# Substitutions in a minibinder against an Enterocloster cyclic nucleotide-binding domain protein

The binder covers a patch of the Enterocloster cyclic nucleotide-binding domain protein where β-strands lie beside a helix. This surface offers exposed strand backbone and hydrophobic side chains, with polar and charged residues among them.

Target sequence: MDDGQFTYMTADWLLGHEKFIEKFLQTAEIRFLKKGDILIRQGEPVDHLYLVLKGSVESYFENESGRQKITSICQRGVLVGLTGLNDYMEHHTMRCRTSAIVAVAPKETVYQWDSEMLMALIQMQTRKMKTAFAQMIHQVAQTIEGRILRLLLEAASEDEAKEYEIPVNIVFSRQEIASIVGSTRERVGQVLNELQNEKLLEIDGRDIYFYPSALRRRLEQL

Starting minibinder, 85 residues: MNISDLYFVEYKDDDGDETQAFFDPKTSYLIYFNGDPVKDKDGNIIIATELSDELKDDGSWRKVGNYKTKKLSKKELVKLVLSLR

The predicted pose of the binder on its target:
Amino acid sequence: MDDGQFTYMTADWLLGHEKFIEKFLQTAEIRFLKKGDILIRQGEPVDHLYLVLKGSVESYFENESGRQKITSICQRGVLVGLTGLNDYMEHHTMRCRTSAIVAVAPKETVYQWDSEMLMALIQMQTRKMKTAFAQMIHQVAQTIEGRILRLLLEAASEDEAKEYEIPVNIVFSRQEIASIVGSTRERVGQVLNELQNEKLLEIDGRDIYFYPSALRRRLEQL
Amino acid sequence: MNISDLYFVEYKDDDGDETQAFFDPKTSYLIYFNGDPVKDKDGNIIIATELSDELKDDGSWRKVGNYKTKKLSKKELVKLVLSLR
């Protein structure tokens, strides 16, 4: 089980629960969404559940000054919108980070779910809690460099080009990284430049190239 | 856009490559799996009006010129979407 290795990126949590997926999708409408589309807005009631089928959705909080903290990047197989079950306002905005395909159902569909489906939700929520705890722990126990390395390695975990002979290419802006790891664009830039000067990664605009094994060794030394 | 209103299409594009897309009967546009209209090599939106008269909702394949189309069941649609990268 590798749940303790994921701090920022979440994926495939419900895809292993075939009965849940099959039942949810039978009652859901499937929609195309574009990058930037908002599924749930901070401070507003949540009336629908969204299952990500393709693409990624970022969950973020925006403070009074407009600064954003991205709390999670949810990918295929992740269900969002569960806060609506408590008639509670969502604390985070959920926005498409990429174009996406989602399955959408009214929140009331949960009243028709059997215990097996509800258990799948509990298991998913437990994994979300572990991810949130990991972020809190790393915020106090890891340097900014360590958090950046962890993010890059998590983003690369699905890439078939993990071989030492081919670097992976991960796309993030400096501002996006700052929002995810809880830093500033300037500090992230300094760290990335230092890593590039040490030849642990190469940066071309938003494209970041690296060998995962090299970054993993660096992270273990921190 | 609700994907259940679309039809699945296979065809060869201008380069001869086997291509998959959706067809929107309301506009007669071919639609990429990201929801954008498909464009030809000259940048024009492809309008496949010949498909509009040949659509069937029974799940059978229909061949219309360069196109092969059918209406996917919800189960087939989900399987397709989950296979996309």
């Amino acid at each position: 089980m590798d749940d303790g290795q994921f701090t920022y990126m979440t994926a495939d949590w419900l895809l292993g629960h075939e009965k849940f997926i099959e039942k949810f999708l039978q009652t859901a409408e499937i929609r195309f969404l574009k990058k930037g589309d908002i599924l749930i807005r901070q401070g507003e009631p949540v009336d629908h559940l969204y299952l990500v089928l393709k693409g990624s959705v970022e969950s973020y909080f925006e403070n009074e000054s407009g600064r954003q903290k991205i709390t999670s990047i949810c990918q295929r197989g992740v269900l969002v919108g569960l806060t609506g079950l408590n008639d509670y306002m969502e604390h985070h905005t959920m926005r498409c980070r990429t174009s996406a395909i989602v399955a959408v159902a009214p929140k009331e569909t949960v009243y028709q779910w059997d215990s097996e489906m509800l258990m799948a939700l509990i298991q998913m929520q437990t994994r979300k809690m572990k991810t949130a705890f990991a972020q809190m722990i790393h915020q106090v126990a890891q340097t900014i460099e360590g958090r950046i390395l962890r993010l890059l390695l998590e983003a690369a975990s699905e890439d078939e080009a993990k071989e030492y002979e081919i670097p992976v290419n991960i796309v993030f802006s400096r501002q996006e990284i700052a929002s995810i790891v809880g830093s500033t664009r300037e500090r992230v830039g300094q760290v990335l430049n230092e890593l590039q000067n040490e030849k642990l990664l190469e940066i071309d605009g938003r494209d970041i190239y690296f060998y995962p094994s090299a970054l993993r060794r660096r992270l273990e030394q921190l | 856009m609700n994907i259940s209103d679309l039809y699945f299409v296979e065809y060869k594009d201008d380069d001869g490559d086997e291509t998959q897309a959706f067809f929107d009967p309301k506009t007669s546009y071919l639609i990429y799996f990201n929801g954008d209209p498909v464009k030809d090599k000259d940048g024009n939106i492809i309008i496949a009006t010949e498909l509009s008269d040949e659509l069937k909702d029974d799940g059978s394949w229909r061949k219309v010129g360069n196109y092969k189309t059918k209406k996917l069941s919800k189960k087939e649609l989900v399987k397709l979407v989950l296979s996309l990268r």

All structures and binding outcomes here are computed predictions, and none is measured experimentally.

In the starting model, binder Met1 and Ile3 form backbone-to-backbone hydrogen bonds with target Phe32 and Ile30, respectively, and binder Phe22 rests against Phe32. A binder helix lays Leu77, Val78, Val81 and Leu82 across target Leu25, Ile30, Leu53 and Ile101. Each mutant is built from, and compared with, the working design, meaning the best design so far.

## 1. Ile3→Phe/Lys74→Leu

Binder Ile3 pairs with the backbone of target Ile30 and contacts Ile30, Arg31, Phe32 and Ile101. Binder Lys74 hydrogen-bonds to the backbone of target Leu25, Gln26 and Ala28. Adding Ile3→Phe/Lys74→Leu should make binding much weaker.

No reliable bound arrangement emerges. Leucine cannot donate lysine's side-chain hydrogen bonds, and phenylalanine may crowd the strand, but the two effects cannot be separated.

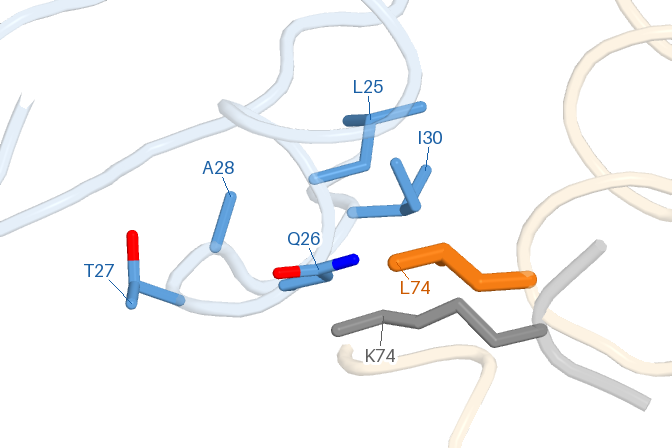
Lys74→Leu, with the old side chain in gray, the new one in orange, and target Leu25, Gln26, Thr27, Ala28 and Ile30 in blue. Only one of the repeated predictions is pictured each time, with dashes for its possible hydrogen bonds; the text counts only contacts that most of the models share.

## 2. Ile3→Asp

This mutant changes only binder Ile3, which sits among target Ile30, Phe32 and Ile101. Following Ile3→Asp, the binder is predicted to bind more weakly.

Its placement is uncertain. A likely cost is the exchange of hydrophobic packing for a charge that prefers water.

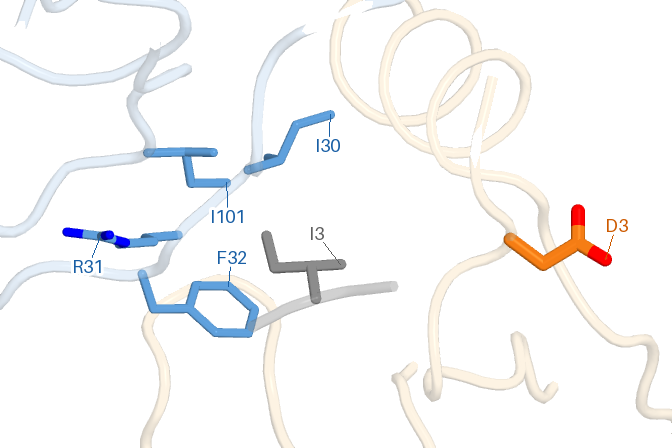
Ile3→Asp laid onto the earlier design's pose, beside target Ile30, Arg31, Phe32 and Ile101.

## 3. Tyr32→Phe/Leu82→Lys

Binder Tyr32 only grazes target Phe32. Binder Leu82 lies against target Leu53, and its backbone hydrogen-bonds to Arg76. For the Tyr32→Phe/Leu82→Lys mutant, computed binding is weaker than that of the working design.

The new contacts cannot be assigned. A charge on the helix's hydrophobic face may be responsible, though the lost tyrosine hydroxyl could also matter.

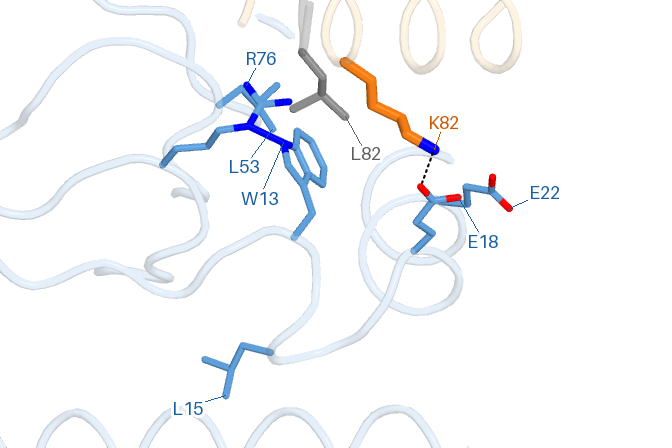
Leu82→Lys with target residues including Glu18, Glu22, Leu53 and Arg76.

## 4. Ile3→Trp/Val78→Phe

Binder Ile3 fits against target Ile30, Arg31, Phe32 and Ile101, while Val78 contacts target Leu25. Introducing Ile3→Trp/Val78→Phe is expected to weaken binding.

The modelled complex is too uncertain to read. Both substitutions replace compact branched side chains with large rings, and either may be too bulky.

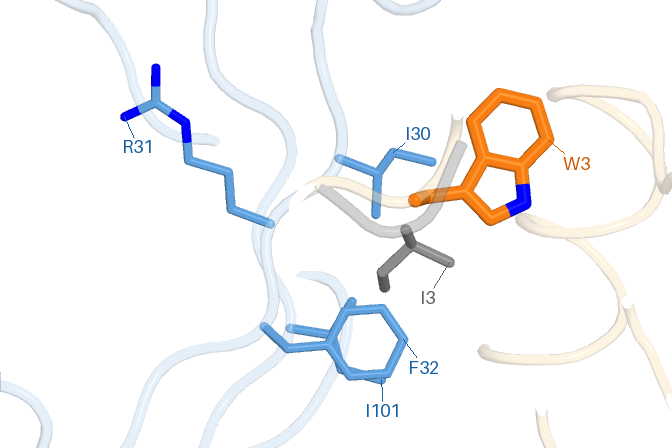
Ile3→Trp beside target Ile30, Arg31, Phe32 and Ile101.

## 5. Leu77→Tyr

Leu77, on the binder helix, rests on target Ile30. After Leu77→Tyr, the binder is predicted to hold the target less tightly.

No dependable pose results. Tyrosine's longer, polar-tipped side chain probably fits against Ile30 less well than leucine does.

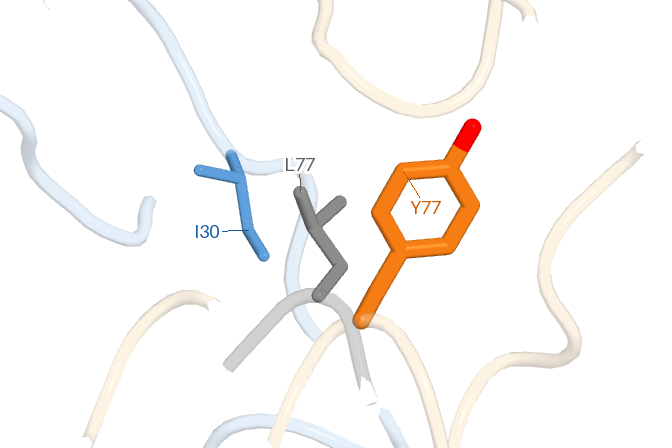
Leu77→Tyr beside target Ile30.

## 6. Lys63→Glu

Lys63 lies on the binder's fourth strand and has no consistent contact with the target. The Lys63→Glu mutant's predicted binding is on par with that of the working design, so Lys63 stays.

Glu63 is also off the interface. Elsewhere, binder Leu82 gains packing against target Arg76, and binder Lys74 loses its hydrogen bond to the target Gln26 backbone. The charge reversal is probably too remote to matter much.

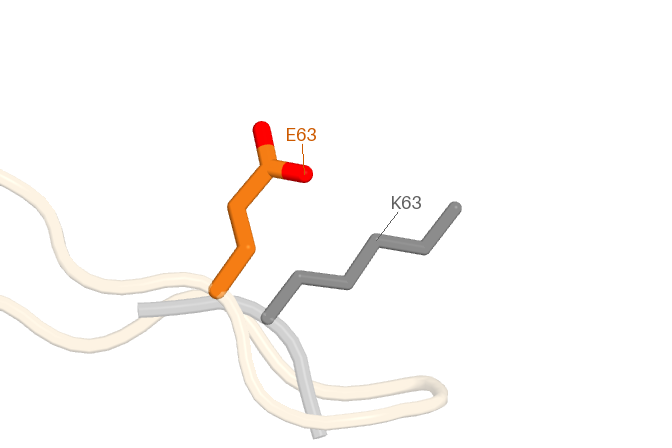
Lys63→Glu, with no target residue close enough to be drawn.

## 7. Asn34→Glu/Lys75→Tyr

Binder loop residue Asn34 brushes target Phe32 and Ser99, and helix residue Lys75 just reaches target Glu22. Adding Asn34→Glu/Lys75→Tyr should make binding weaker.

The binder has no well-defined placement. Such light original contacts do not explain the loss or show which substitution causes it.

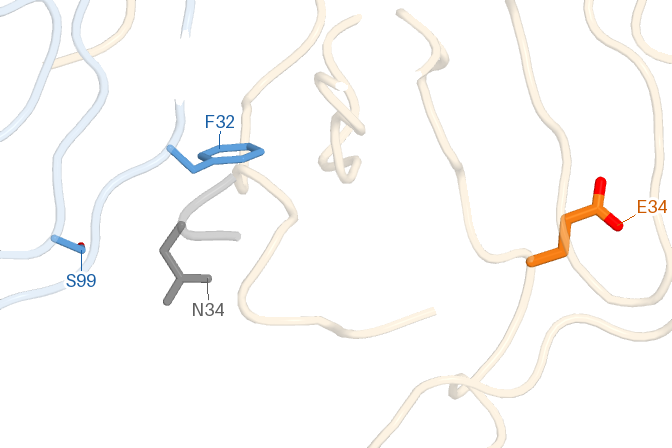
Asn34→Glu laid onto the earlier design's pose, near target Phe32 and Ser99.

## 8. Val78→Ile/Arg85→Lys

Binder Val78 contacts target Leu25, and the terminal Arg85 lightly touches target Lys54. Following Val78→Ile/Arg85→Lys, the binder is predicted to bind more strongly. Both substitutions enter the working design.

Ile78 reaches target Gln26 as well as Leu25, and binder Lys74 now also packs against Gln26. Lys85 remains marginal to target Lys54. Isoleucine's extra carbon plausibly fills space beside the target helix, although neither substitution is tested alone.

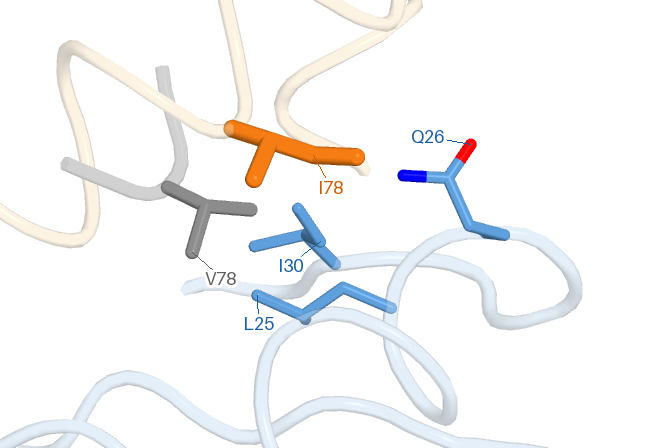
Val78→Ile beside target Leu25, Gln26 and Ile30.

## 9. Gly65→Ser/Lys85→Arg

Binder Gly65 sits in a loop without lasting target contact, and Lys85 skims target Lys54. With Gly65→Ser/Lys85→Arg, modelled binding is far weaker than that of the working design.

There is no trustworthy pose to inspect. Arginine was compatible with the starting complex, so the loop may need glycine's backbone freedom, but a cost at position 85 remains possible.

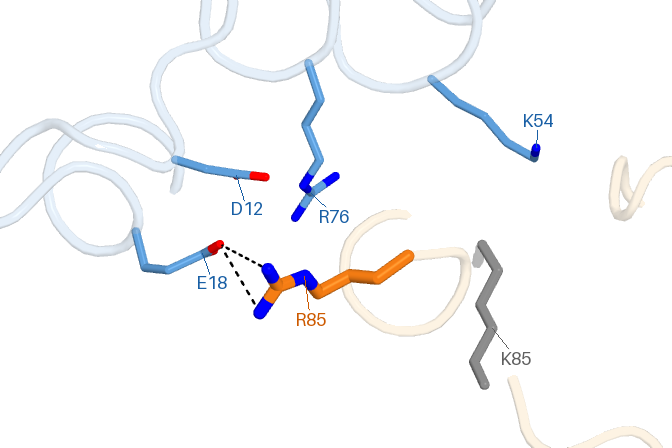
Lys85→Arg with target Asp12, Glu18, Lys54 and Arg76.

## 10. Asn34→Trp

Binder Asn34 makes only glancing contact with target Phe32 and Ser99. Introducing Asn34→Trp is expected to weaken binding greatly.

The prediction does not settle on a bound arrangement. The loop may need a small polar residue, or a backbone conformation that asparagine adopts more readily than tryptophan.

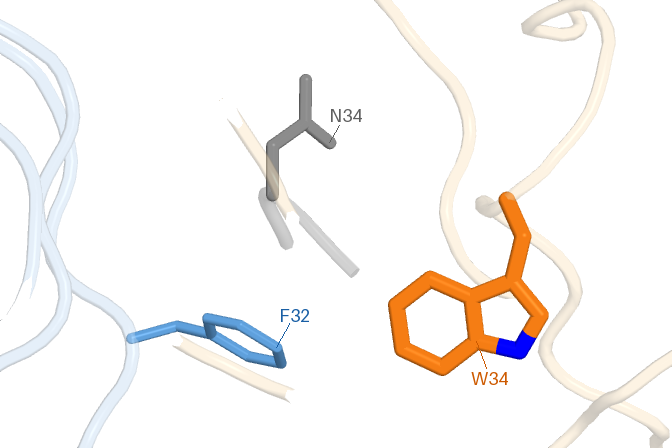
Asn34→Trp laid onto the earlier design's pose, near target Phe32.

## 11. Met1→Phe

Binder Met1 packs against target Phe32 and pairs with its backbone. After Met1→Phe, the binder is predicted to bind more weakly.

Phe1 keeps both interactions, but binder Ile3 loses its contact with target Arg31. The rigid ring may seat the N-terminal segment less well than flexible methionine does.

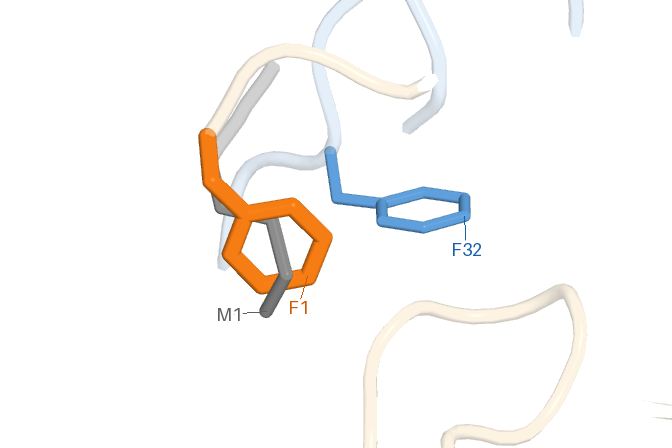
Met1→Phe beside target Phe32.

## 12. Ile31→Tyr/Lys85→Val

Ile31, on the binder's third strand, grazes target Phe32, as Lys85 does target Lys54. The Ile31→Tyr/Lys85→Val mutant has far weaker computed binding than the working design.

Its contacts are unresolved. Tyrosine could disturb packing near target Phe32, but valine's share of the loss is unknown.

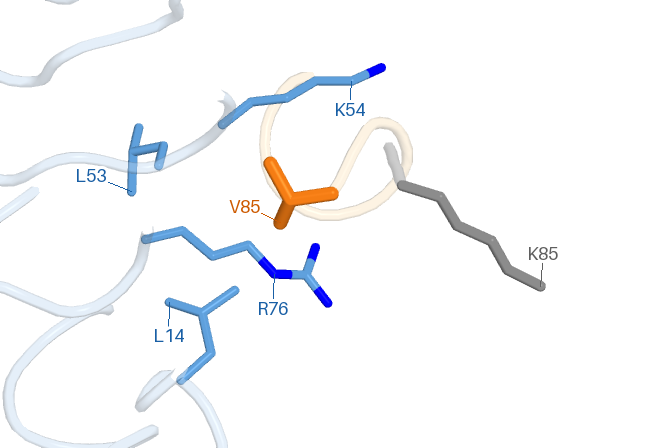
Lys85→Val with target Leu14, Leu53, Lys54 and Arg76.

## 13. Leu82→Trp

In the current working design, binder Leu82 rests against target Leu25. Adding Leu82→Trp should loosen binding.

Trp82 instead contacts target Ile21, Leu53 and Arg76, and its backbone hydrogen-bonds to Arg76. Binder Lys74 loses its packing on target Gln26. The large ring touches more of the target, but possibly at the price of shifting the helix.

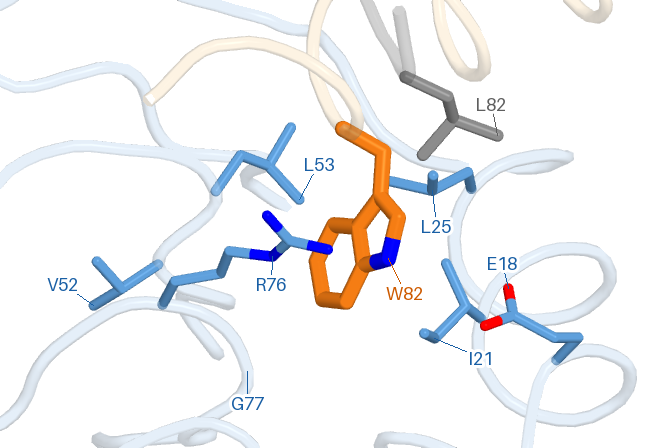
Leu82→Trp among target residues including Ile21, Leu25, Leu53 and Arg76.

## 14. Phe33→Met/Lys85→Leu

Binder loop residue Phe33 lightly contacts target Phe32 and Ile101, while Lys85 brushes target Lys54. Following Phe33→Met/Lys85→Leu, the binder is expected to bind more weakly.

Met33 keeps the same light contacts. Leu85 packs against target Leu53, and its backbone hydrogen-bonds to Arg76. Binder Ile31 gains packing on target Phe32, but binder Ile3 and Val81 lose target Arg31 and Leu53, respectively. The new contacts may displace better ones, and either substitution could be responsible.

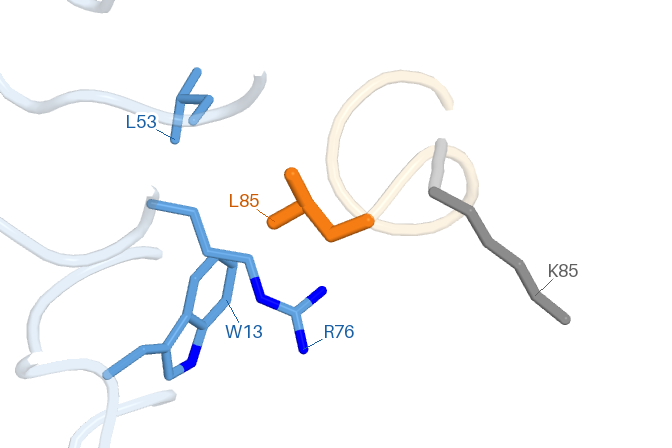
Lys85→Leu, with the old binder laid onto the new pose, near target Trp13, Leu53 and Arg76.

## 15. Gly35→Phe

Binder loop residue Gly35 just reaches target Phe32. For the Gly35→Phe mutant, predicted binding falls far below that of the working design.

The binder cannot be placed reliably. The loop may depend on a turn that favors glycine, or lack room for a ring.

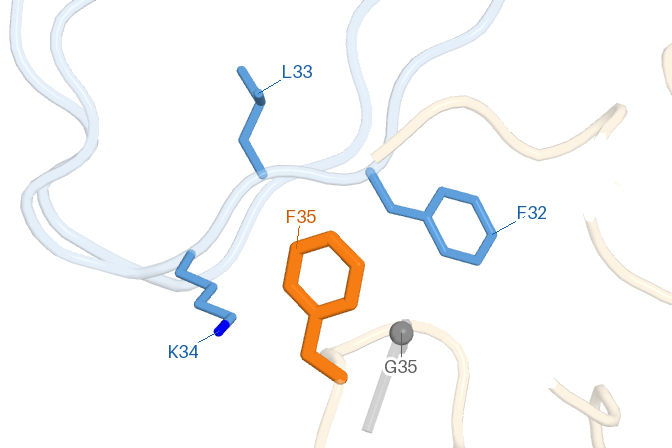
Gly35→Phe near target Phe32, Leu33 and Lys34.

## 16. Ser4→Asp/Lys75→Asp

Ser4, in the binder's N-terminal segment, skims target Ile30, and helix residue Lys75 now has no consistent target contact. Adding Ser4→Asp/Lys75→Asp should make binding tighter, and both substitutions are carried forward.

Asp4 hydrogen-bonds to the backbone of target Ile30, and Asp75 hydrogen-bonds to target Gln26. Short acceptors appear to suit these positions beside the hydrophobic contacts, though their separate contributions are unknown.

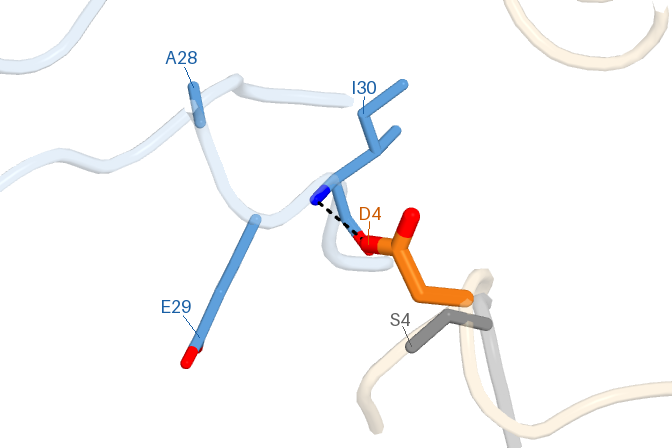
Ser4→Asp beside target Ala28, Glu29 and Ile30.

## 17. Asn34→Met

Binder Asn34 still lies at the fringe of target Phe32 and Ser99. After Asn34→Met, the binder is predicted to bind much more weakly.

No clear pose emerges. Flexible methionine fares poorly, as rigid tryptophan did, which suggests that asparagine's small size, polarity or backbone preferences matter here.

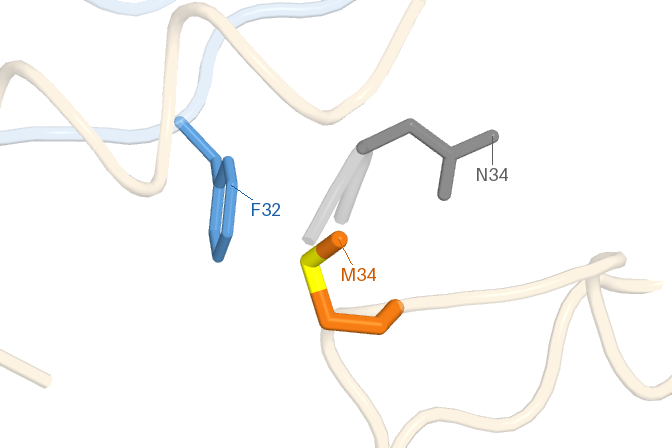
Asn34→Met laid onto the earlier design's pose, near target Phe32.

## 18. Tyr32→Asp

Binder Tyr32, in a loop, has only slight contact with target Phe32. The Tyr32→Asp mutant's computed binding is stronger than that of the working design, and the substitution is kept.

Asp32 itself hardly touches target Phe32, but binder Asn34 gains a hydrogen bond to target Lys54. The benefit may be indirect, with aspartate adjusting the loop or making its surroundings more attractive to that lysine.

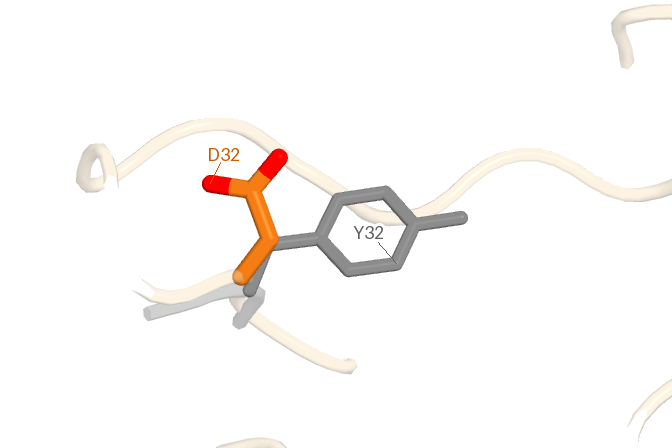
Tyr32→Asp, with no target residue close enough to be drawn.

## The resulting design

The best design of the series is mutant 18, which carries Ser4→Asp/Tyr32→Asp/Lys75→Asp/Val78→Ile/Arg85→Lys relative to the start. Its predicted binding is far stronger than the starting design's, and its interface is modelled with confidence.

Final sequence: MNIDDLYFVEYKDDDGDETQAFFDPKTSYLIDFNGDPVKDKDGNIIIATELSDELKDDGSWRKVGNYKTKKLSKDELIKLVLSLK

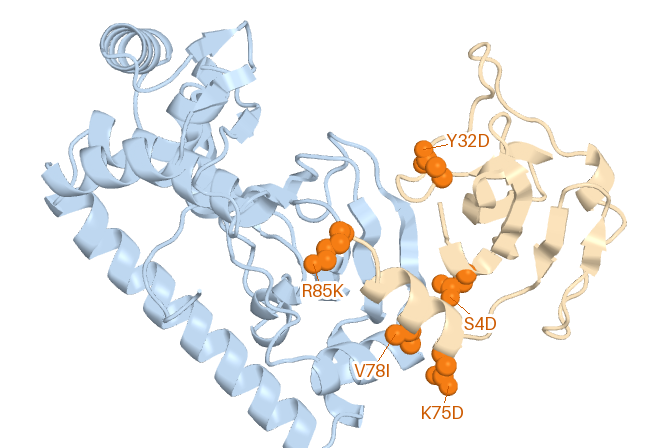
The whole final complex, with the target in pale blue, the binder in pale orange, and side chains that differ from the start as orange spheres.

## What this target wants from a binder

Along the target strand, the predictions favor backbone pairing backed by hydrophobic packing. Binder Met1 and Ile3 supply both, while binder Leu6, Phe22 and Ile31 gather around target Phe32. On the binder helix, aliphatic side chains are favored: Leu77 meets target Ile30, Ile78 meets Leu25 and Gln26, Val81 meets Leu53, and Leu82 meets Leu14 and Leu25.

Around this core, the models favor polar partners. Binder Asp4 and Lys74 hydrogen-bond to the target backbone at Ile30 and Ala28, and binder Asp75 bonds to target Gln26. The preferred binder loop has Asp32, Asn34 and Gly35, with Asn34 reaching target Lys54. Target Lys34 is held by the Gly35 backbone and by a salt bridge with binder Asp36.

The predictions argue against aromatic replacements at binder positions 1, 35, 77 and 82, a negative charge at position 3, and large hydrophobic residues at position 34. Rings at positions 3, 31 and 78, and the loss of Gly65, Lys74 or Lys85, are also suspect, but are tested only in pairs. Overall, predicted binding favors compact aliphatic packing and short polar groups over added bulk, even where a residue scarcely touches the target.